# Substitutions in a minibinder against Thoeris protein ThsB

The target is the Thoeris protein ThsB TIR-like domain-containing protein from Pseudomonadota.

Target sequence: MAYRNGNYTAFYVAEPFNPSALGAHATKDFQYYNTLRMWKGADVAFPFVDSHDKTYSVRDGSDWEFTLKPRLRERLRSSKNIVLILSSITANSRALREEVDYGINDQGLPVIVIYPEYSTKESLLVNGSLKQEVKNLWDNLPVFRDSMDKVPTLHVPMNKELIKTSLQDSDFMVGSKKAPGIFRYNP

Starting binder sequence: NKKVKKILEKFLKQLKKFFKKHGNSEAGKELKKYVLKLFNVFAEEFKKVSGKRQKKFLKTFIQIVLEELKDFLKSEERRKKKKKGR

The two are predicted to dock like this:
Amino acid sequence: MAYRNGNYTAFYVAEPFNPSALGAHATKDFQYYNTLRMWKGADVAFPFVDSHDKTYSVRDGSDWEFTLKPRLRERLRSSKNIVLILSSITANSRALREEVDYGINDQGLPVIVIYPEYSTKESLLVNGSLKQEVKNLWDNLPVFRDSMDKVPTLHVPMNKELIKTSLQDSDFMVGSKKAPGIFRYNP
Amino acid sequence: NKKVKKILEKFLKQLKKFFKKHGNSEAGKELKKYVLKLFNVFAEEFKKVSGKRQKKFLKTFIQIVLEELKDFLKSEERRKKKKKGR
């Protein structure tokens, strides 16, 4: 059994992997991934173990089939969950599709879903359930929408303390995961 | 902290020089916007960091930004080579 300690951050990077456009596309959701890294740098007790580790060599134009795809799969195999960044600008890129498909359907990884446009747990909810506008974001990434019922998914805002709590929760780690379902923190 | 301030000032000078050279293209403008967003996160979190952890946090921030600059330069190098080869 491979060592599984990583939190694999899955986030949108634009396609195709065209060198002339890489800078513009790479700045989309990278800011939120790098925010997690900065929170870890500022606070050693922040329990983020970055297994994505800039897996994307997309800026250097690496080949998809022989380099990028095998690399992201290898890093997912060493991970205990997926940390999915899902916002209104998230798009259905080839890398993000593969991360979610391989991570959920092949590796059975629980998913912690971070919604960067929301800052409180209450802002995600109406009458104790996720808002329809939050659920509508799942349509940006059909492979997640269609696969999420196979693993437990925990839905959190972009909130440092809630994310810290989620990263420590063994219910959302592959070796000790809950039954599949849609989970969130109650008010 | 006198050492943290000196490190930050040196880094800001290097960034200014970098963007003077690279900040006018569309890709360079987008990188500048991204680096500014990283600075906003850094500034907010820096206020919360104890004095003895400030240096380590600054080094983490510098590492992240330098990684982005390095990736940008590699991307520009490949773009120039592909245009000349075609």
């Amino acid at each position: 059994m491979a060592y599984r300690n990583g939190n694999y951050t899955a986030f949108y990077v634009a396609e195709p992997f065209n060198p002339s456009a890489l800078g513009a596309h790479a700045t989309k959701d990278f800011q939120y991934y790098n925010t997690l890294r900065m929170w870890k740098g500022a606070d050693v007790a922040f329990p983020f173990v970055d297994s994505h580790d800039k897996t994307y060599s997309v800026r250097d134009g690496s080949d998809w089939e022989f380099t990028l795809k095998p690399r992201l799969r290898e890093r997912l195999r060493s991970s205990k969950n997926i940390v999915l960044i899902l916002s209104s600008i998230t798009a259905n890129s080839r890398a993000l599709r593969e991360e979610v498909d391989y991570g959920i359907n092949d590796q059975g990884l629980p998913v912690i879903v971070i919604y960067p446009e929301y800052s409180t747990k209450e802002s995600l909810l109406v009458n104790g359930s996720l808002k329809q506008e939050v659920k509508n974001l799942w349509d940006n990434l059909p492979v997640f929408r269609d696969s999420m019922d196979k693993v437990p998914t925990l839905h959190v805002p972009m909130n440092k303390e809630l994310i810290k709590t989620s990263l420590q929760d063994s219910d959302f780690m592959v070796g000790s995961k809950k039954a599949p379902g849609i989970f969130r923190y109650n008010p | 902290n006198k050492k943290v301030k000196k490190i930050l000032e040196k880094f800001l000078k290097q960034l200014k020089k970098f963007f003077k050279k690279h900040g006018n293209s569309e890709a360079g403008k987008e990188l500048k916007k991204y680096v500014l967003k990283l600075f906003n996160v850094f500034a907010e979190e820096f206020k919360k960091v104890s004095g003895k952890r400030q240096k380590k946090f600054l080094k983490t921030f510098i590492q992240i930004v330098l990684e982005e600059l390095k990736d940008f330069l590699k991307s520009e190098e490949r773009r120039k080579k592909k245009k000349k080869g075609r």

All structures and changes in binding described here are computed, with none measured experimentally.

## R53Y, F57Y, F61H and E68R

Binder R53 hydrogen-bonds to the backbone of target A42, F57 rests on target M38, G41 and A42, and F61 also contacts M38. Binder E68 hydrogen-bonds to target N34 and pairs with target K54.

The combination is predicted to be strongly damaging. No reliable complex emerges, but R68 beside a lysine and a polar histidine against M38 are plausible liabilities. The starting design remains the current lead.

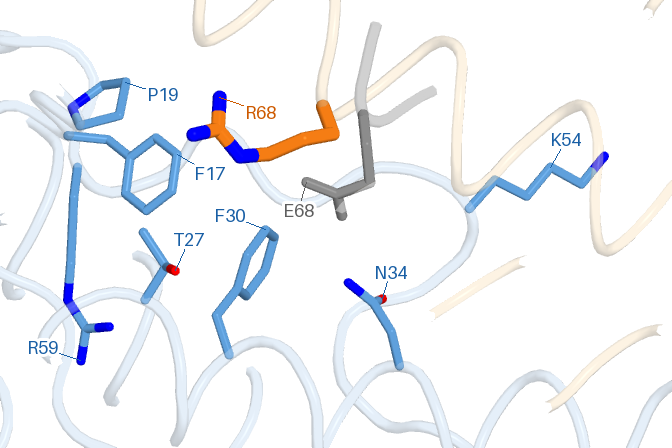
E68R near target N34, K54 and R59, with the old side chain gray, the new one orange and target residues blue. These views use one predicted model apiece and draw its polar contacts as dashes; some don't hold up in repeat predictions, and the text doesn't count them.

## E30R, L38S and K82Y

In the binder's second helix, E30 touches target A24 and L38 lies against target M38. K82, in the third helix, has no stable partner.

Predicted affinity is lower. R30 still reaches A24 and Y82 finds no lasting contact, while S38 only grazes M38. Lost hydrophobic cover over the methionine is a likely cause, and the variant is dropped.

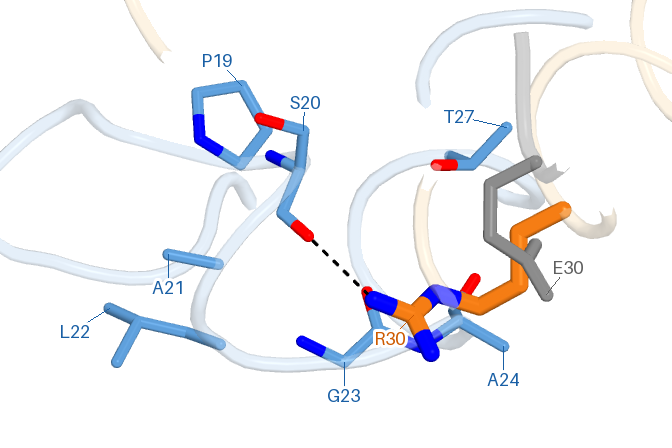
E30R beside target G23, A24 and T27.

## L38R, F61D, E67R and R79F

Binder L38 and F61 share target M38, E67 forms a salt bridge with target R37, and R79 touches target S20.

Predicted affinity is far lower, and the binder cannot be placed with confidence. Charges around the nonpolar M38, and an arginine facing R37, could each contribute. The current lead stands.

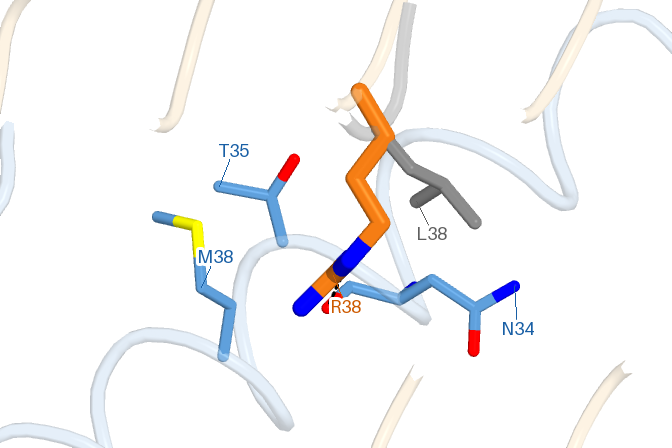
L38R among target N34, T35 and M38.

## K37T, V41Y and S75E

Binder K37 brushes target Q31, V41 sits against target M38, and S75 contacts target R59.

These substitutions are predicted to be severely damaging and are discarded. With no dependable binding mode, the cause is uncertain, though tyrosine may be too bulky for the valine's space.

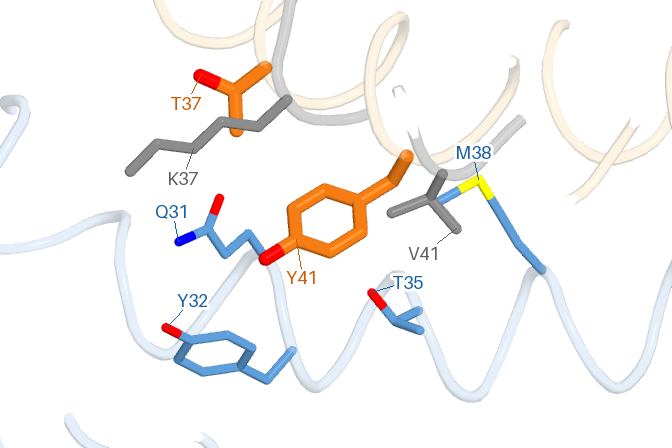
V41Y and K37T opposite target Q31, T35 and M38.

## D71F and K82E

Both positions lie in the binder's third helix. D71 makes only glancing contact with target K54 and R59, and K82 has no consistent partner.

The pair is predicted to be highly advantageous and becomes the current lead. F71 settles against target F17 and R59, while E82 hydrogen-bonds to target S20. Replacing an underused carboxylate with a ring probably buries more nonpolar surface, although either substitution could contribute.

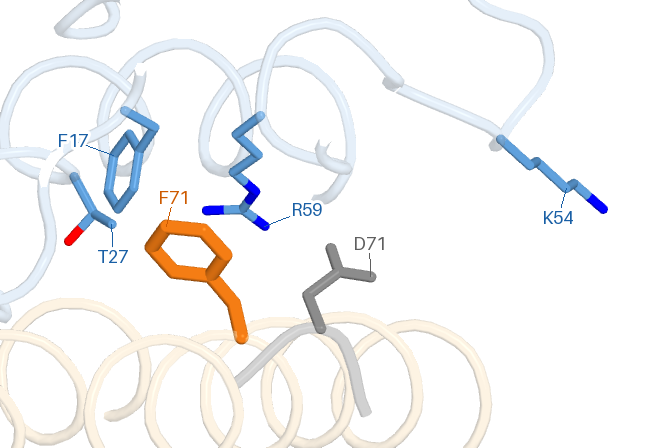
D71F near target F17, K54 and R59.

## R53Y, E67K and F71D

In the current lead, R53 hydrogen-bonds to the backbone of target G41, E67 pairs with target R37, and F71 contacts target F17 and R59.

Predicted affinity falls sharply, and the current lead is kept. The modelled complex is unreliable, but the variant removes an arginine hydrogen-bond donor, reverses a salt-bridging charge and gives up the ring at 71, any of which may matter.

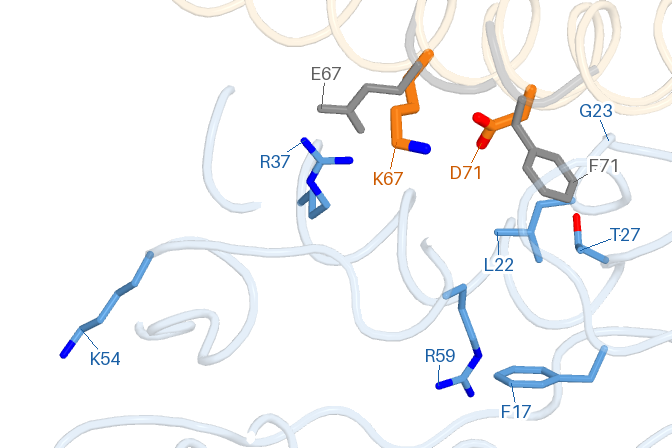
F71D and E67K with target F17, R37 and R59.

## E30W, F42M and E68I

Binder E30 and F42 lightly touch target A24 and M38, respectively. E68 hydrogen-bonds to target N34 and forms a salt bridge with target R59.

This variant is predicted to be very damaging and is set aside. W30 reaches target P19 and A24, M42 remains marginal, and I68 meets target F17 and F30. Binder F71 loses R59, so the added hydrophobic contacts may come at the cost of unsettling that region.

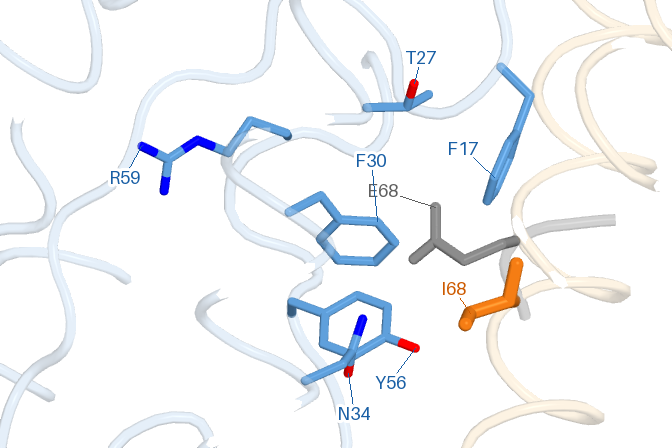
E68I among target F17, F30, N34 and R59.

## F71L, S75Y and R79Y

Along the binder's third helix, F71 contacts target F17 and R59, S75 skims target P19, and R79 touches target S20.

Predicted affinity is lower, leaving the current lead unchanged. L71 keeps R59 but loses F17. Y75 lies against target F17 and L22 and hydrogen-bonds to the R59 backbone, and Y79 meets P19. The tyrosines may not make up for the smaller residue at 71.

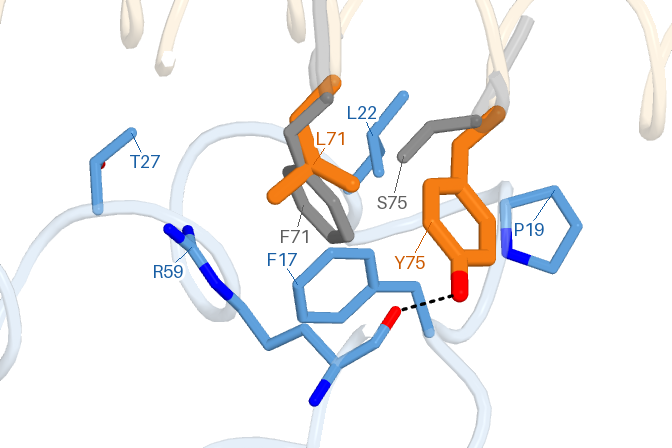
S75Y and F71L near target F17, L22 and R59.

## E30D and F71L

Binder E30 is at the edge of contact with target A24, while F71 rests against target F17 and R59.

The prediction is for much lower affinity, so neither substitution is kept. D30 touches A24, but L71 has no persistent contact. In this arrangement leucine seems unable to fill the ring's place, though D30 may share the blame.

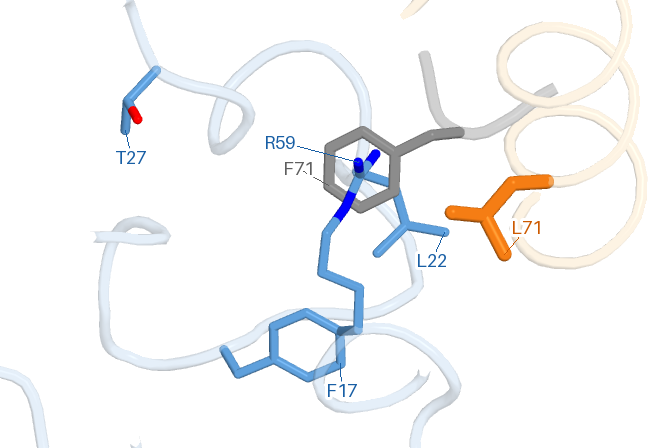
F71L with target F17, T27 and R59.

## A27H, Y34S, T60L and K74I

Binder Y34 lies across target T27, F30 and Q31 and hydrogen-bonds to target N34. A27 and T60 graze target A24 and R37, respectively, and K74 has no regular partner.

The set is predicted to be advantageous, giving a new current lead. H27 contacts target G23, S34 and L60 touch the target only lightly, and I74 stays unengaged. Elsewhere, binder K37 gains target Q31, I64 gains target M38, and R53 adds a hydrogen bond to the target A42 backbone. Removing the tyrosine may let the helices seat differently, but its effect is not isolated.

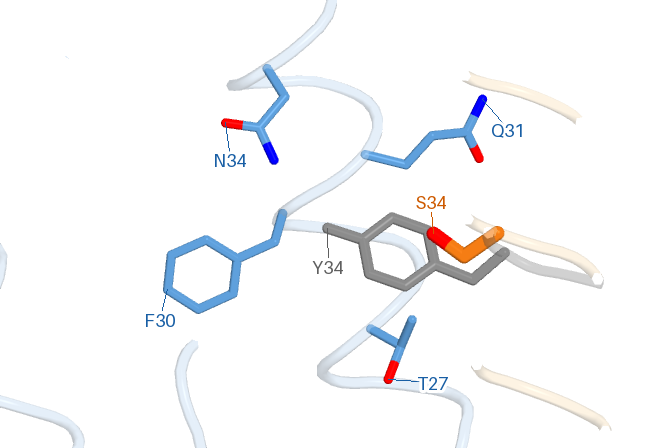
Y34S facing target T27, F30, Q31 and N34.

## V41N, R53Q and F61Y

Binder V41 contacts target T35 and M38, R53 hydrogen-bonds to the backbone of target G41 and A42, and F61 leans on M38.

Together these are predicted to be damaging and are not retained. N41 keeps M38 and hydrogen-bonds to T35, but Q53 disengages and Y61 scarcely reaches M38. Glutamine probably lacks arginine's reach, and added polarity may suit the methionine patch poorly.

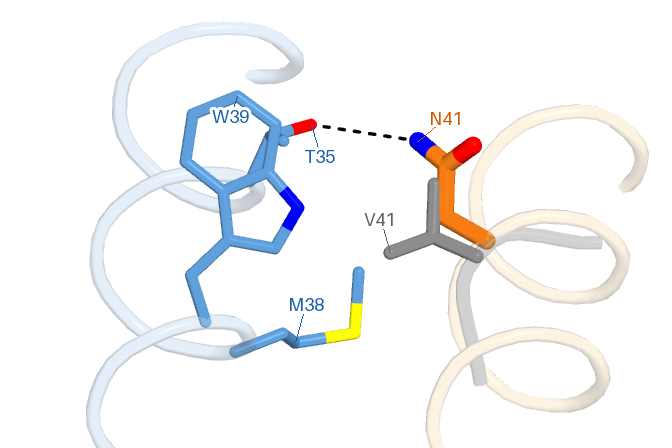
V41N beside target T35, M38 and W39.

## F57Y and R78A

Binder F57 covers target M38, G41 and A42. R78 touches target P19 and hydrogen-bonds to the backbone of target P16.

Both together are predicted to be tolerated, without displacing the current lead. Y57 preserves the ring's contacts and adds a hydrogen bond to the M38 backbone, while A78 keeps only P19. The changes may be individually minor or may offset each other.

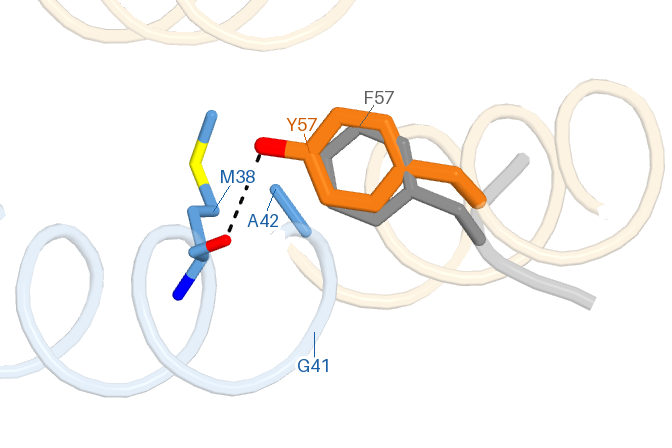
F57Y against target M38, G41 and A42.

## E30D and F42I

Binder E30 contacts target A24, and F42 just reaches target M38.

Predicted affinity is lower, and the variant is left behind. D30 retains A24 and I42 meets M38 more fully, while binder L38 loses target Q31. These small shifts do not clearly explain the result.

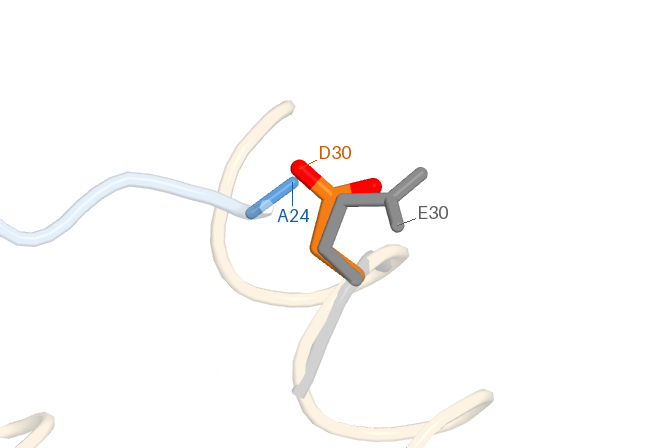
E30D next to target A24.

## K47P, E68M and K70D

Binder E68 touches target F30, hydrogen-bonds to target N34 and pairs with target R59. Neither K47 nor K70 engages the target consistently.

Predicted affinity is higher, and this variant becomes the current lead. M68 lies against target F30 and Q31, D70 forms a salt bridge with R59, and P47 stays unengaged. Binder F71 trades R59 for F30. Shifting the acid to 70 plausibly satisfies the arginine while freeing 68 and 71 to cover F30.

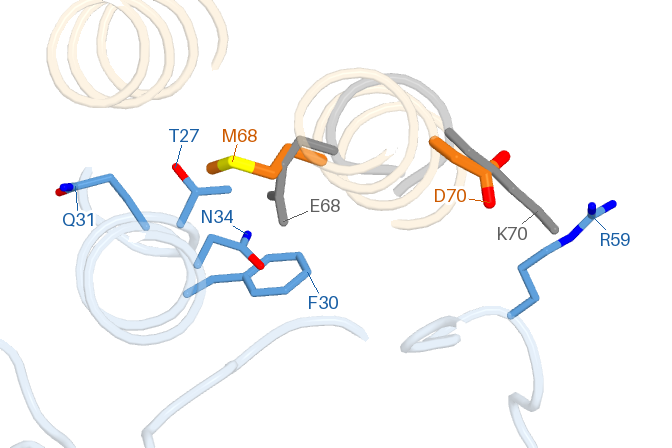
E68M and K70D near target F30, Q31 and R59.

## K37S, M68Q and F71L

Binder K37 contacts target Q31, and M68 contacts target F30 and Q31. F71 now nestles among target V13, E15, T27, F30 and V58.

The substitutions are predicted to be tolerated, and the current lead stays. S37 hydrogen-bonds to Q31. Q68 keeps the methionine's contacts and adds hydrogen bonds to target N34 and the backbone of T27 and Q31, while L71 retains only T27 and F30. The polar gains may compensate for the smaller side chain at 71.

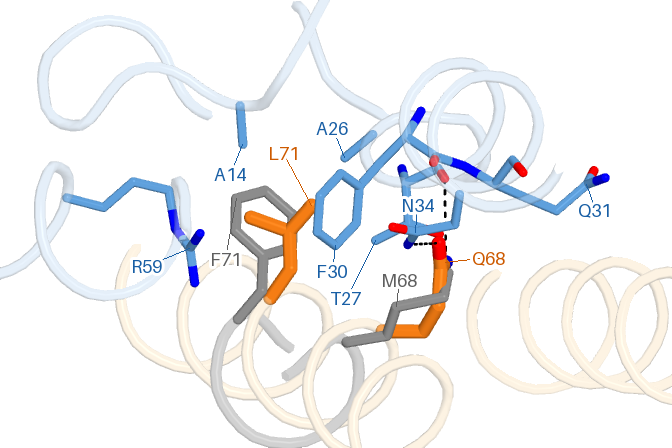
F71L and M68Q with target T27, F30, Q31 and N34.

## The resulting design

The best design carries A27H, Y34S, K47P, T60L, E68M, K70D, D71F, K74I and K82E. Its predicted affinity is far higher than the starting design's, and its interface is modelled with confidence.

Final binder sequence: NKKVKKILEKFLKQLKKFFKKHGNSEHGKELKKSVLKLFNVFAEEFPKVSGKRQKKFLKLFIQIVLEMLDFFLISEERRKKEKKGR

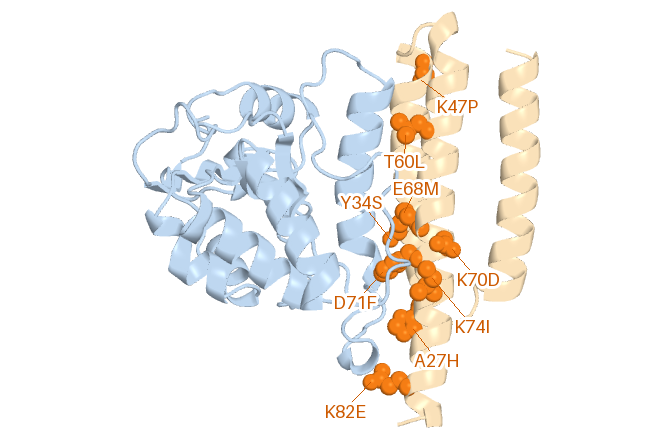
The final complex, with the target pale blue, the binder pale orange and side chains that differ from the start as orange spheres.

## What this target wants from a binder

The predictions favor nonpolar cover over target M38 from binder L38, V41, F42, F57 and F61, with tyrosine also tolerated at 57. Near target F30, they favor phenylalanine at binder 71 and a flexible, uncharged methionine or glutamine at 68. Leucine at 71 holds up only in the variant that also carries Q68 and S37. A small serine suffices at binder 34.

Around these patches, the modelled interface pairs binder acids with target bases: E45 with K160, E67 with R37 and D70 with R59. Binder R53 donates hydrogen bonds to the backbone of target G41 and A42.

The predictions disfavor variants with polar or charged residues at binder 38, 41 or 61, a positive charge at 67, arginine or isoleucine at 68, aspartate at 71, or replacements for E30, F42 or R53. Because every variant combines substitutions, these single-position preferences remain inferences.